# Side-chain replacements in a minibinder against a Brevundimonas DUF6894 domain-containing protein

Target sequence: MTRFHFHAADGTPFRDRHGEELPDLDAARTVALDILTEMLPSRAVEFWDQKSFSVSVKDETGRLVAVLMTMAVVDPEPLADVPPES

Starting binder sequence: SEKETEKDIEKFIKDAKKAAKEGTLTKEKVKELAKKYQGKNAGLFDAIAGAAIDAVDLSDIYTLKEMEAILDLIEENGKKNLKILMAMRKANN

All structures and effects described here were predicted, and none rests on a binding measurement.

## E66K

The starting design served as the reference. Its E66, in helix 4, formed a salt bridge with target K58 and packed against target L64. According to the structural model, E66K decreased binding. The mutant could not be placed on the target with confidence, plausibly because two positive charges now faced each other.

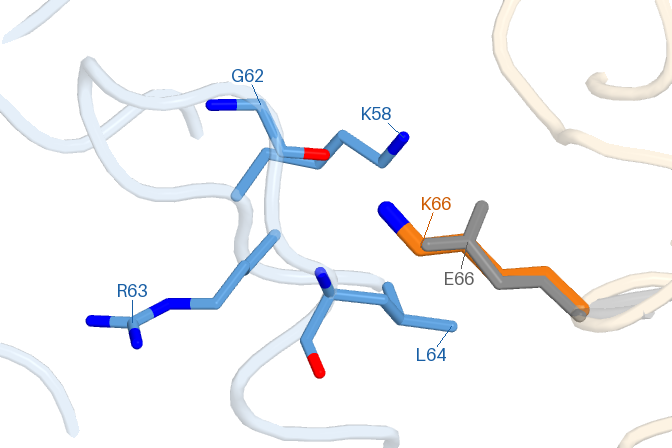
E66K, laid onto the reference pose near target K58 and L64, with the old side chain gray, the new one orange and target residues blue. The close-ups each come from a single predicted structure, whose polar contacts are dashed; only those that persist from model to model count as bonds in the text.

## E66Y

E66Y exchanged the same salt-bridging glutamate for a neutral aromatic residue. In this mutant, the predicted interaction was weakened, and the pose was again uncertain. Since tyrosine brings no charge repulsion, losing the salt bridge may have been harmful in itself.

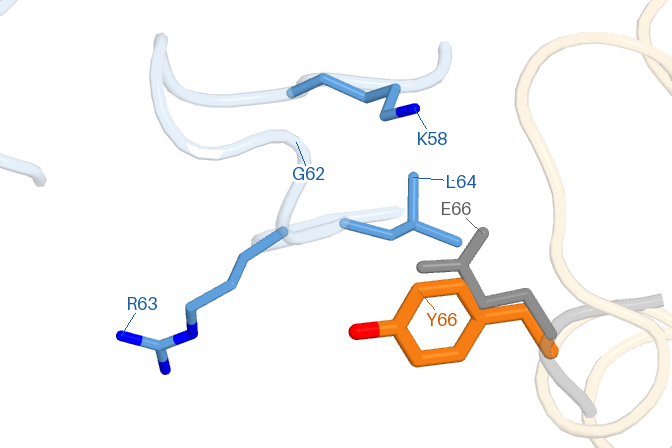
E66Y near target K58 and L64.

## G50Q and L58V

In binder helix 3, the backbone of G50 hydrogen-bonded to target Q50, while L58 lay against target strand residues H7, A8 and A9. Predicted engagement by the G50Q/L58V mutant waned. No reliable pose emerged. Glutamine may have crowded a close backbone approach, or valine may have been too short to reach the strand.

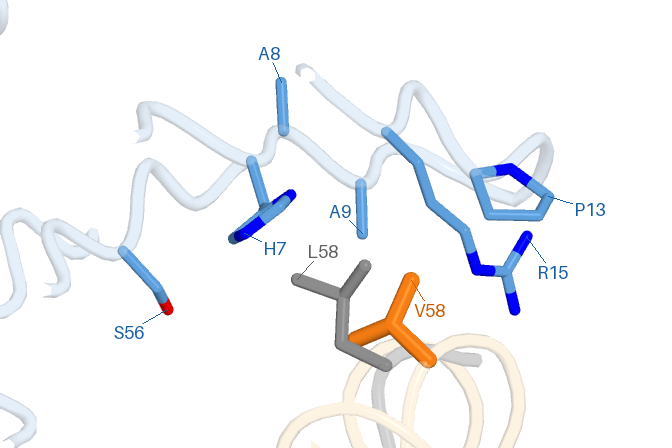
L58V near target H7, A8 and A9.

## A47E, A51L and L85V

Binder A47 grazed target Q50, K51, M71 and A72, and binder A51 rested on M71. L85, in binder helix 4, brushed target V73 and D75. Next to the reference, the A47E/A51L/L85V mutant was predicted to bind worse. Its position remained unresolved. Larger side chains on helix 3 may have fitted poorly, though no single replacement could be blamed.

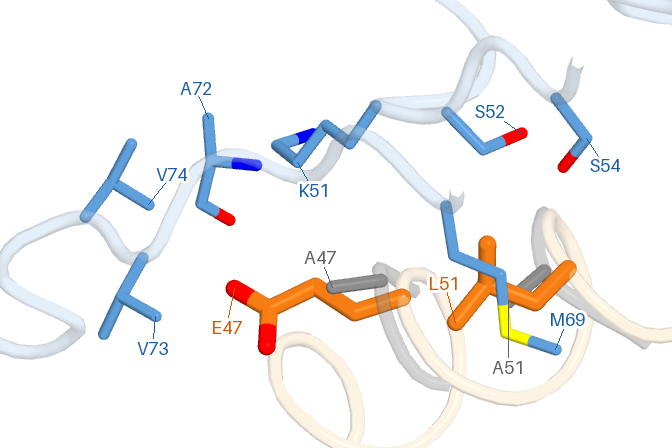
A47E and A51L near target K51, S52, M69 and A72.

## A47P

A47P altered only the helix 3 alanine that lightly touched target Q50, K51, M71 and A72. With this replacement, engagement was expected to be greatly enhanced. Proline packed against target K51, M71 and A72, although binder A51 lost its packing on M71, and binder I53 its packing on target Q50. The compact, rigid ring probably filled a shallow patch that alanine had left open. This mutant became the reference.

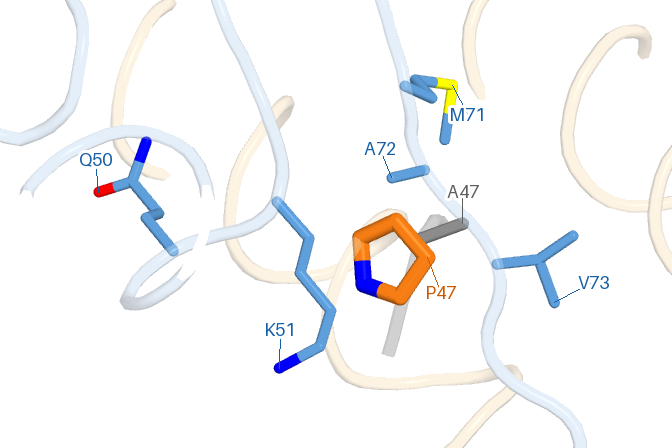
A47P near target K51, M71 and A72.

## I48W and E66S

Binder I48, in helix 3, made slight contact with target M71. Binder E66 paired with target K58, and now both packed on target L64 and hydrogen-bonded to its backbone. According to the model, I48W with E66S sharply decreased binding. No dependable pose was found. Serine could not supply the salt bridge, and the bulk of tryptophan may have added to the damage.

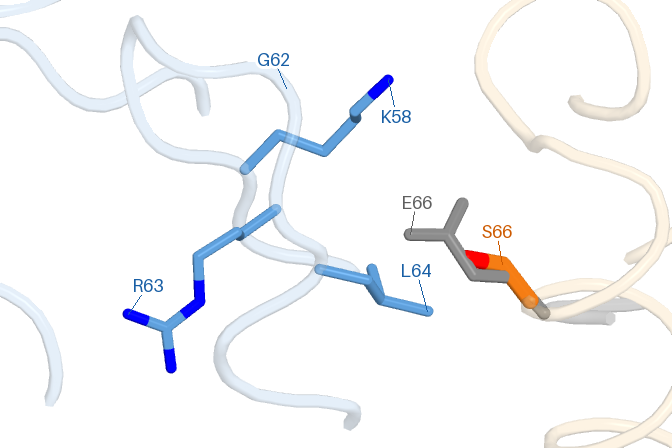
E66S near target K58 and L64.

## I61Y, L85H and R89Y

Binder I61, in helix 3, packed against target H7 and K58. In helix 4, L85 now lay on target V73 and D75, and R89 formed a salt bridge with D75. In the I61Y/L85H/R89Y mutant, the computed interaction was weakened.

Y61 kept the H7 contact and a backbone hydrogen bond to K58, but no longer packed on that lysine. H85 shifted to target P76, and Y89 found no stable partner. Elsewhere, binder I84 gained packing on target V73, while binder D60 lost packing on target R15. The lost salt bridge and packing probably outweighed the gains.

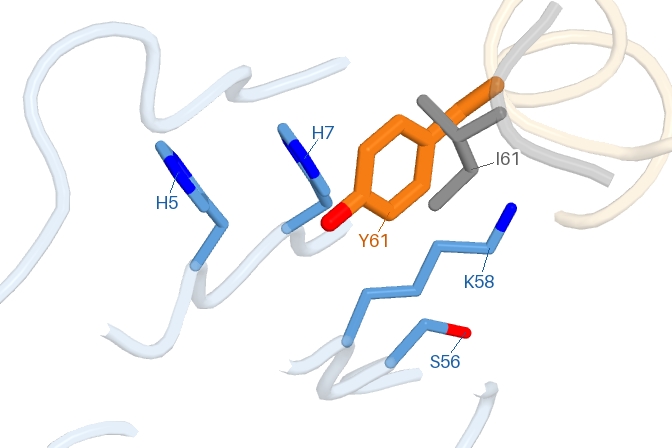
I61Y near target H7 and K58.

## L44A, I48F and Y62I

Binder L44, in helix 3, had no lasting target contact, and I48 only skimmed target M71. The binder loop residue Y62 hydrogen-bonded to target S56 and packed against S56 and L64. Predicted engagement by the L44A/I48F/Y62I mutant waned steeply, leaving no credible pose. Isoleucine lacks tyrosine's hydroxyl and flat ring, although the other replacements might also have disturbed the binder's own packing.

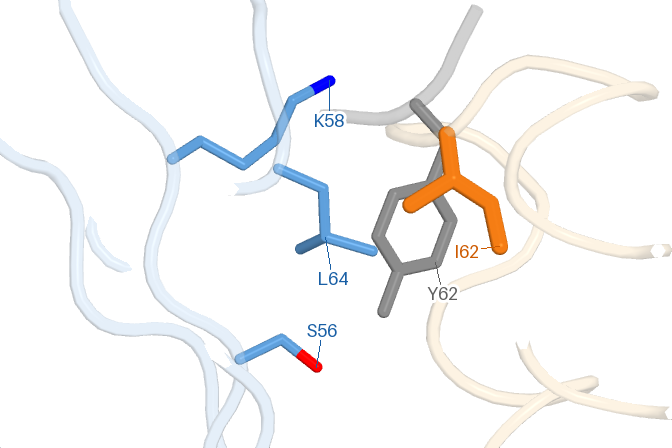
Y62I near target S56 and L64.

## G43Y, R89I and N92W

Binder G43, in helix 3, lay just within reach of target V73, V74 and P76. In helix 4, R89 paired with target D75, and N92 grazed target A80. Next to the reference, the G43Y/R89I/N92W mutant was predicted to bind worse.

Y43 packed on P76, but neither I89 nor W92 held a target contact. Binder D60 stopped packing on target R15, and binder L85 on D75. Removal of the R89 salt bridge may again have contributed.

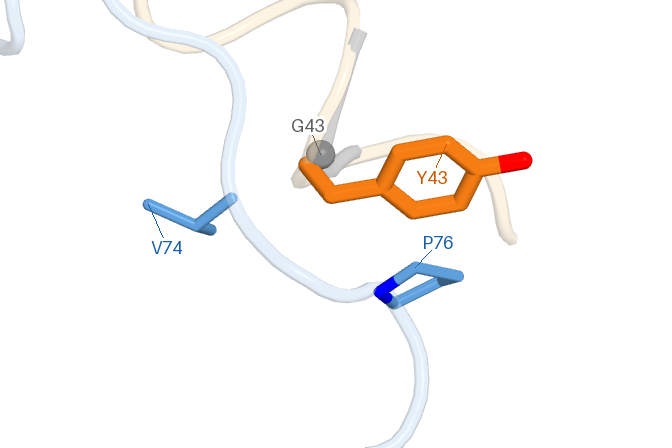
G43Y near target V74 and P76.

## G43P and N81L

Binder G43 made only glancing contact around target P76, while N81, in helix 4, packed against target V73. With G43P and N81L, engagement was expected to be enhanced.

P43 settled against P76, L81 spanned target M71 and V73, and binder A51 regained its packing on M71. Leucine plausibly suited these nonpolar residues better than asparagine, and proline may have stiffened the early part of helix 3. Their separate contributions were unknown, and both were carried into the new reference.

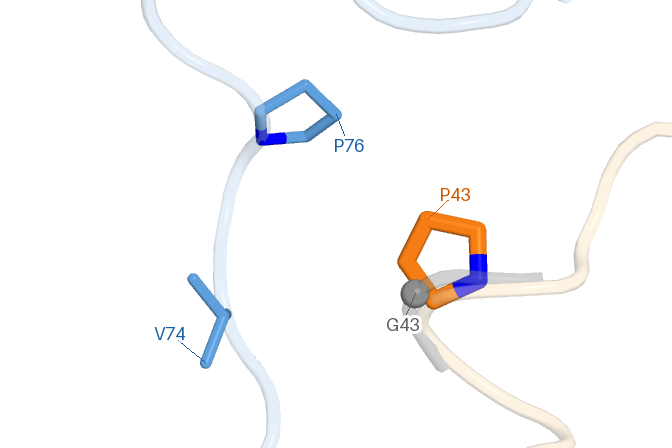
G43P near target V74 and P76.

## D54F

Binder D54, in helix 3, hydrogen-bonded to target Q50, S52, S54 and the backbone of G11, and packed against target A9 and S54. According to the model, D54F greatly decreased binding.

Phenylalanine kept the packing but none of the hydrogen bonds. The backbones of binder G50 and A51 also lost their bonds to target Q50 and S52, respectively, and binder L58 left target A8. The ring probably covered polar groups without satisfying them.

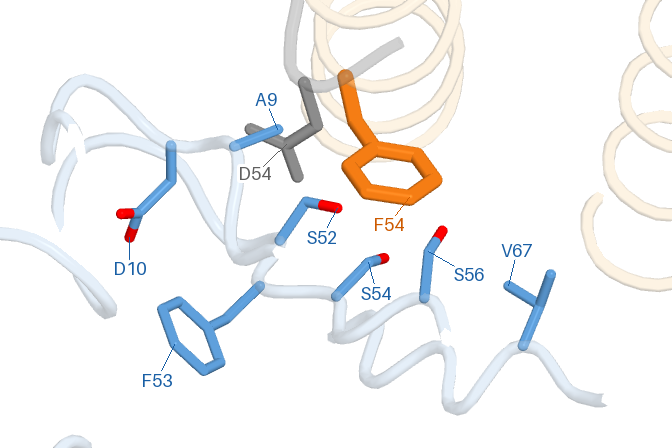
D54F near target A9, S52 and S54.

## D54L and D57V

Along helix 3 from the hydrogen-bonding D54, binder D57 packed on target P13 and bonded through its backbone to target R15. In the D54L/D57V mutant, the predicted interaction was severely weakened.

L54 packed against target A9, D10, S52, F53 and S54. V57 kept the aspartate's contacts and added target G11. Binder G50 gained a backbone bond to target S52, and binder L58 traded target A8 for P13. Broader packing apparently could not make up for the hydrogen bonds lost at binder position 54.

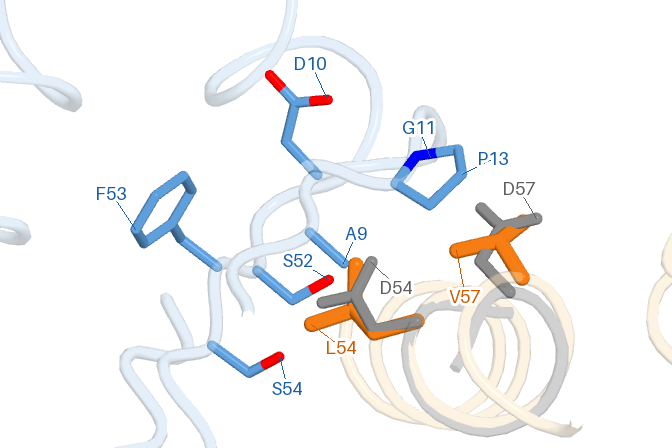
D54L and D57V near target A9, P13, S52 and S54.

## P47L and D60A

In binder helix 3, P47 sat against target K51, M71 and A72, and D60 packed on target R15 and formed a salt bridge with it. Predicted engagement by the P47L/D60A mutant waned markedly, and its placement was unreliable. Losing either the proline's close fit or the charge pair could have been responsible.

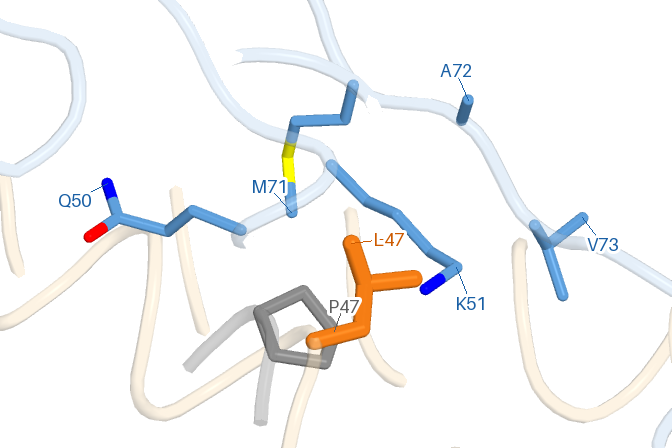
P47L near target K51, M71 and A72.

## K65D

K65D reversed the charge of a binder helix 4 residue that had no persistent target contact. The mutant was predicted to bind about as well as the reference. Aspartate likewise found no partner, which probably explained the tolerance, although binder I61 picked up packing on target K58. The replacement was not retained.

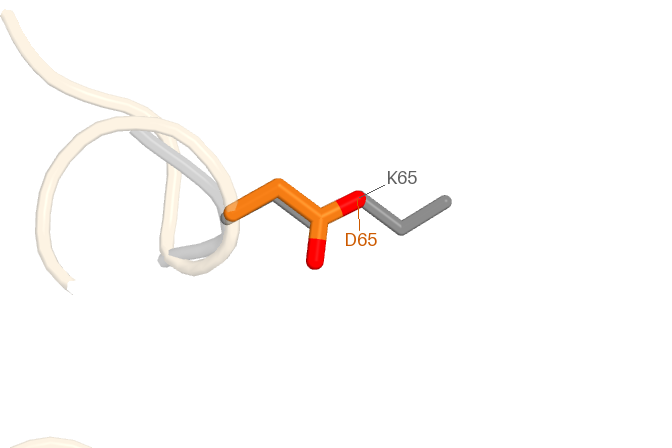
K65D, with no target residue close enough to be drawn.

## K40E and N92H

The binder loop residue K40 made no steady contact, and N92 now lightly touched target D75. With K40E and N92H, engagement was expected to be essentially preserved. E40 remained unengaged, H92 merely brushed target P78, and binder I61 again gained packing on target K58. Both positions seemed too peripheral for these changes to matter, and the reference was kept.

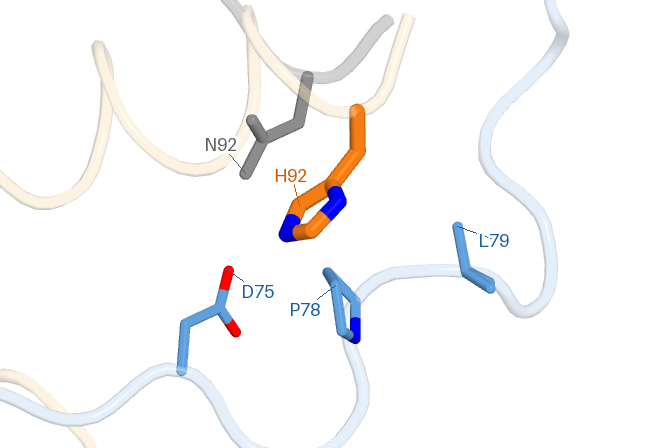
N92H near target D75 and P78.

## K27E, L58P and Y62L

Binder K27, in helix 2, hydrogen-bonded to the backbone of target G11. Binder L58 covered target H7, A8 and A9, and binder Y62 engaged target S56 and L64. According to the model, K27E/L58P/Y62L decreased binding drastically. No trustworthy pose was obtained. Glutamate and leucine could not reproduce the original hydrogen bonds, and proline this far into helix 3 may have distorted it.

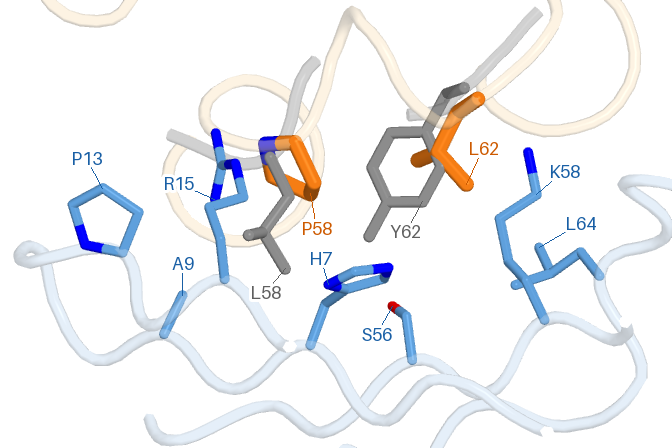
L58P and Y62L near target H7, A9, S56 and L64.

## K40N, D54N and L73A

Binder K40 had no stable partner, D54 hydrogen-bonded to target G11, Q50, S52 and S54, and L73, in helix 4, packed against target M69. In the K40N/D54N/L73A mutant, the predicted interaction was strengthened.

N54 bonded to target Q50 and S52 and to the backbones of A9, G11 and S52, and packed on A9 and D10, but gave up S54. Neither N40 nor A73 held a target contact. An amide can both donate and accept hydrogen bonds, making D54N the likeliest contributor, though it was never tested alone. All three replacements were kept.

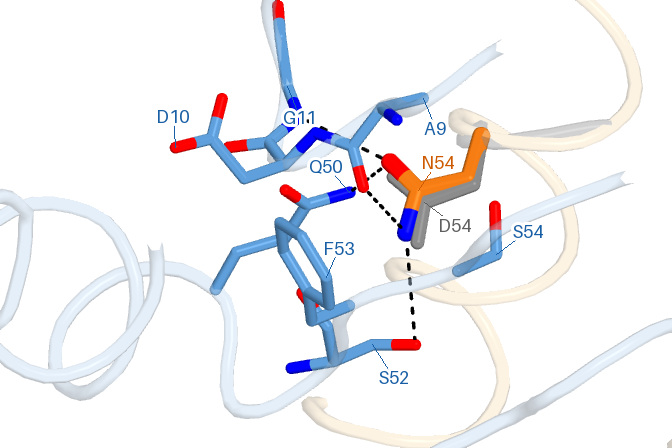
D54N near target A9, G11, Q50 and S52.

## The resulting design

The best design carried K40N, G43P, A47P, D54N, L73A and N81L. It had a confidently modelled interface and was predicted to bind far better than the starting binder.

Final binder sequence: SEKETEKDIEKFIKDAKKAAKEGTLTKEKVKELAKKYQGNNAPLFDPIAGAAINAVDLSDIYTLKEMEAILDAIEENGKKLLKILMAMRKANN

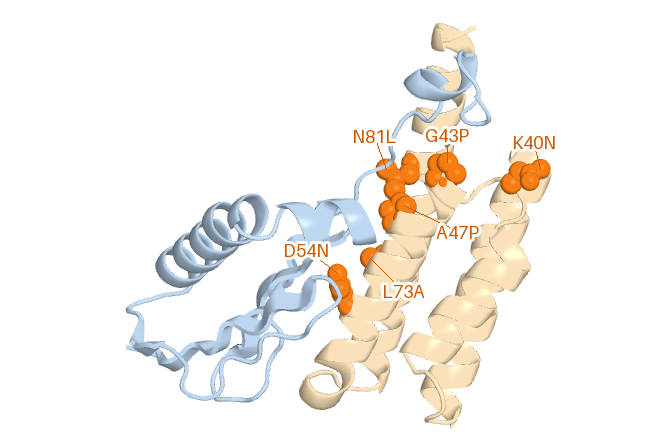
The final complex, with the target pale blue, the binder pale orange and side chains that differ from the start shown as orange spheres.

## What the target wants from a binder

The predictions favored a small hydrogen-bonding side chain at binder position 54, facing target A9, G11, Q50 and S52. Asparagine featured in the best design, whereas mutants with phenylalanine or leucine fared much worse.

They also favored snug nonpolar packing along the target stretch from M71 to P76. The clearest gain came from proline at binder position 47, with further improvement from P43 and L81 together.

Binder E66 was best kept acidic opposite target K58. Evidence from combined replacements also supported keeping binder D60 against target R15, L58 and I61 against the H7 strand, and Y62 against target S56 and L64. Changes at binder positions 40 and 65 were tolerated.

The features to avoid, according to the models, were broken charge pairs, hydrophobic residues at the polar site and, more tentatively, added bulk at binder positions 48, 50 and 51 or proline late in helix 3.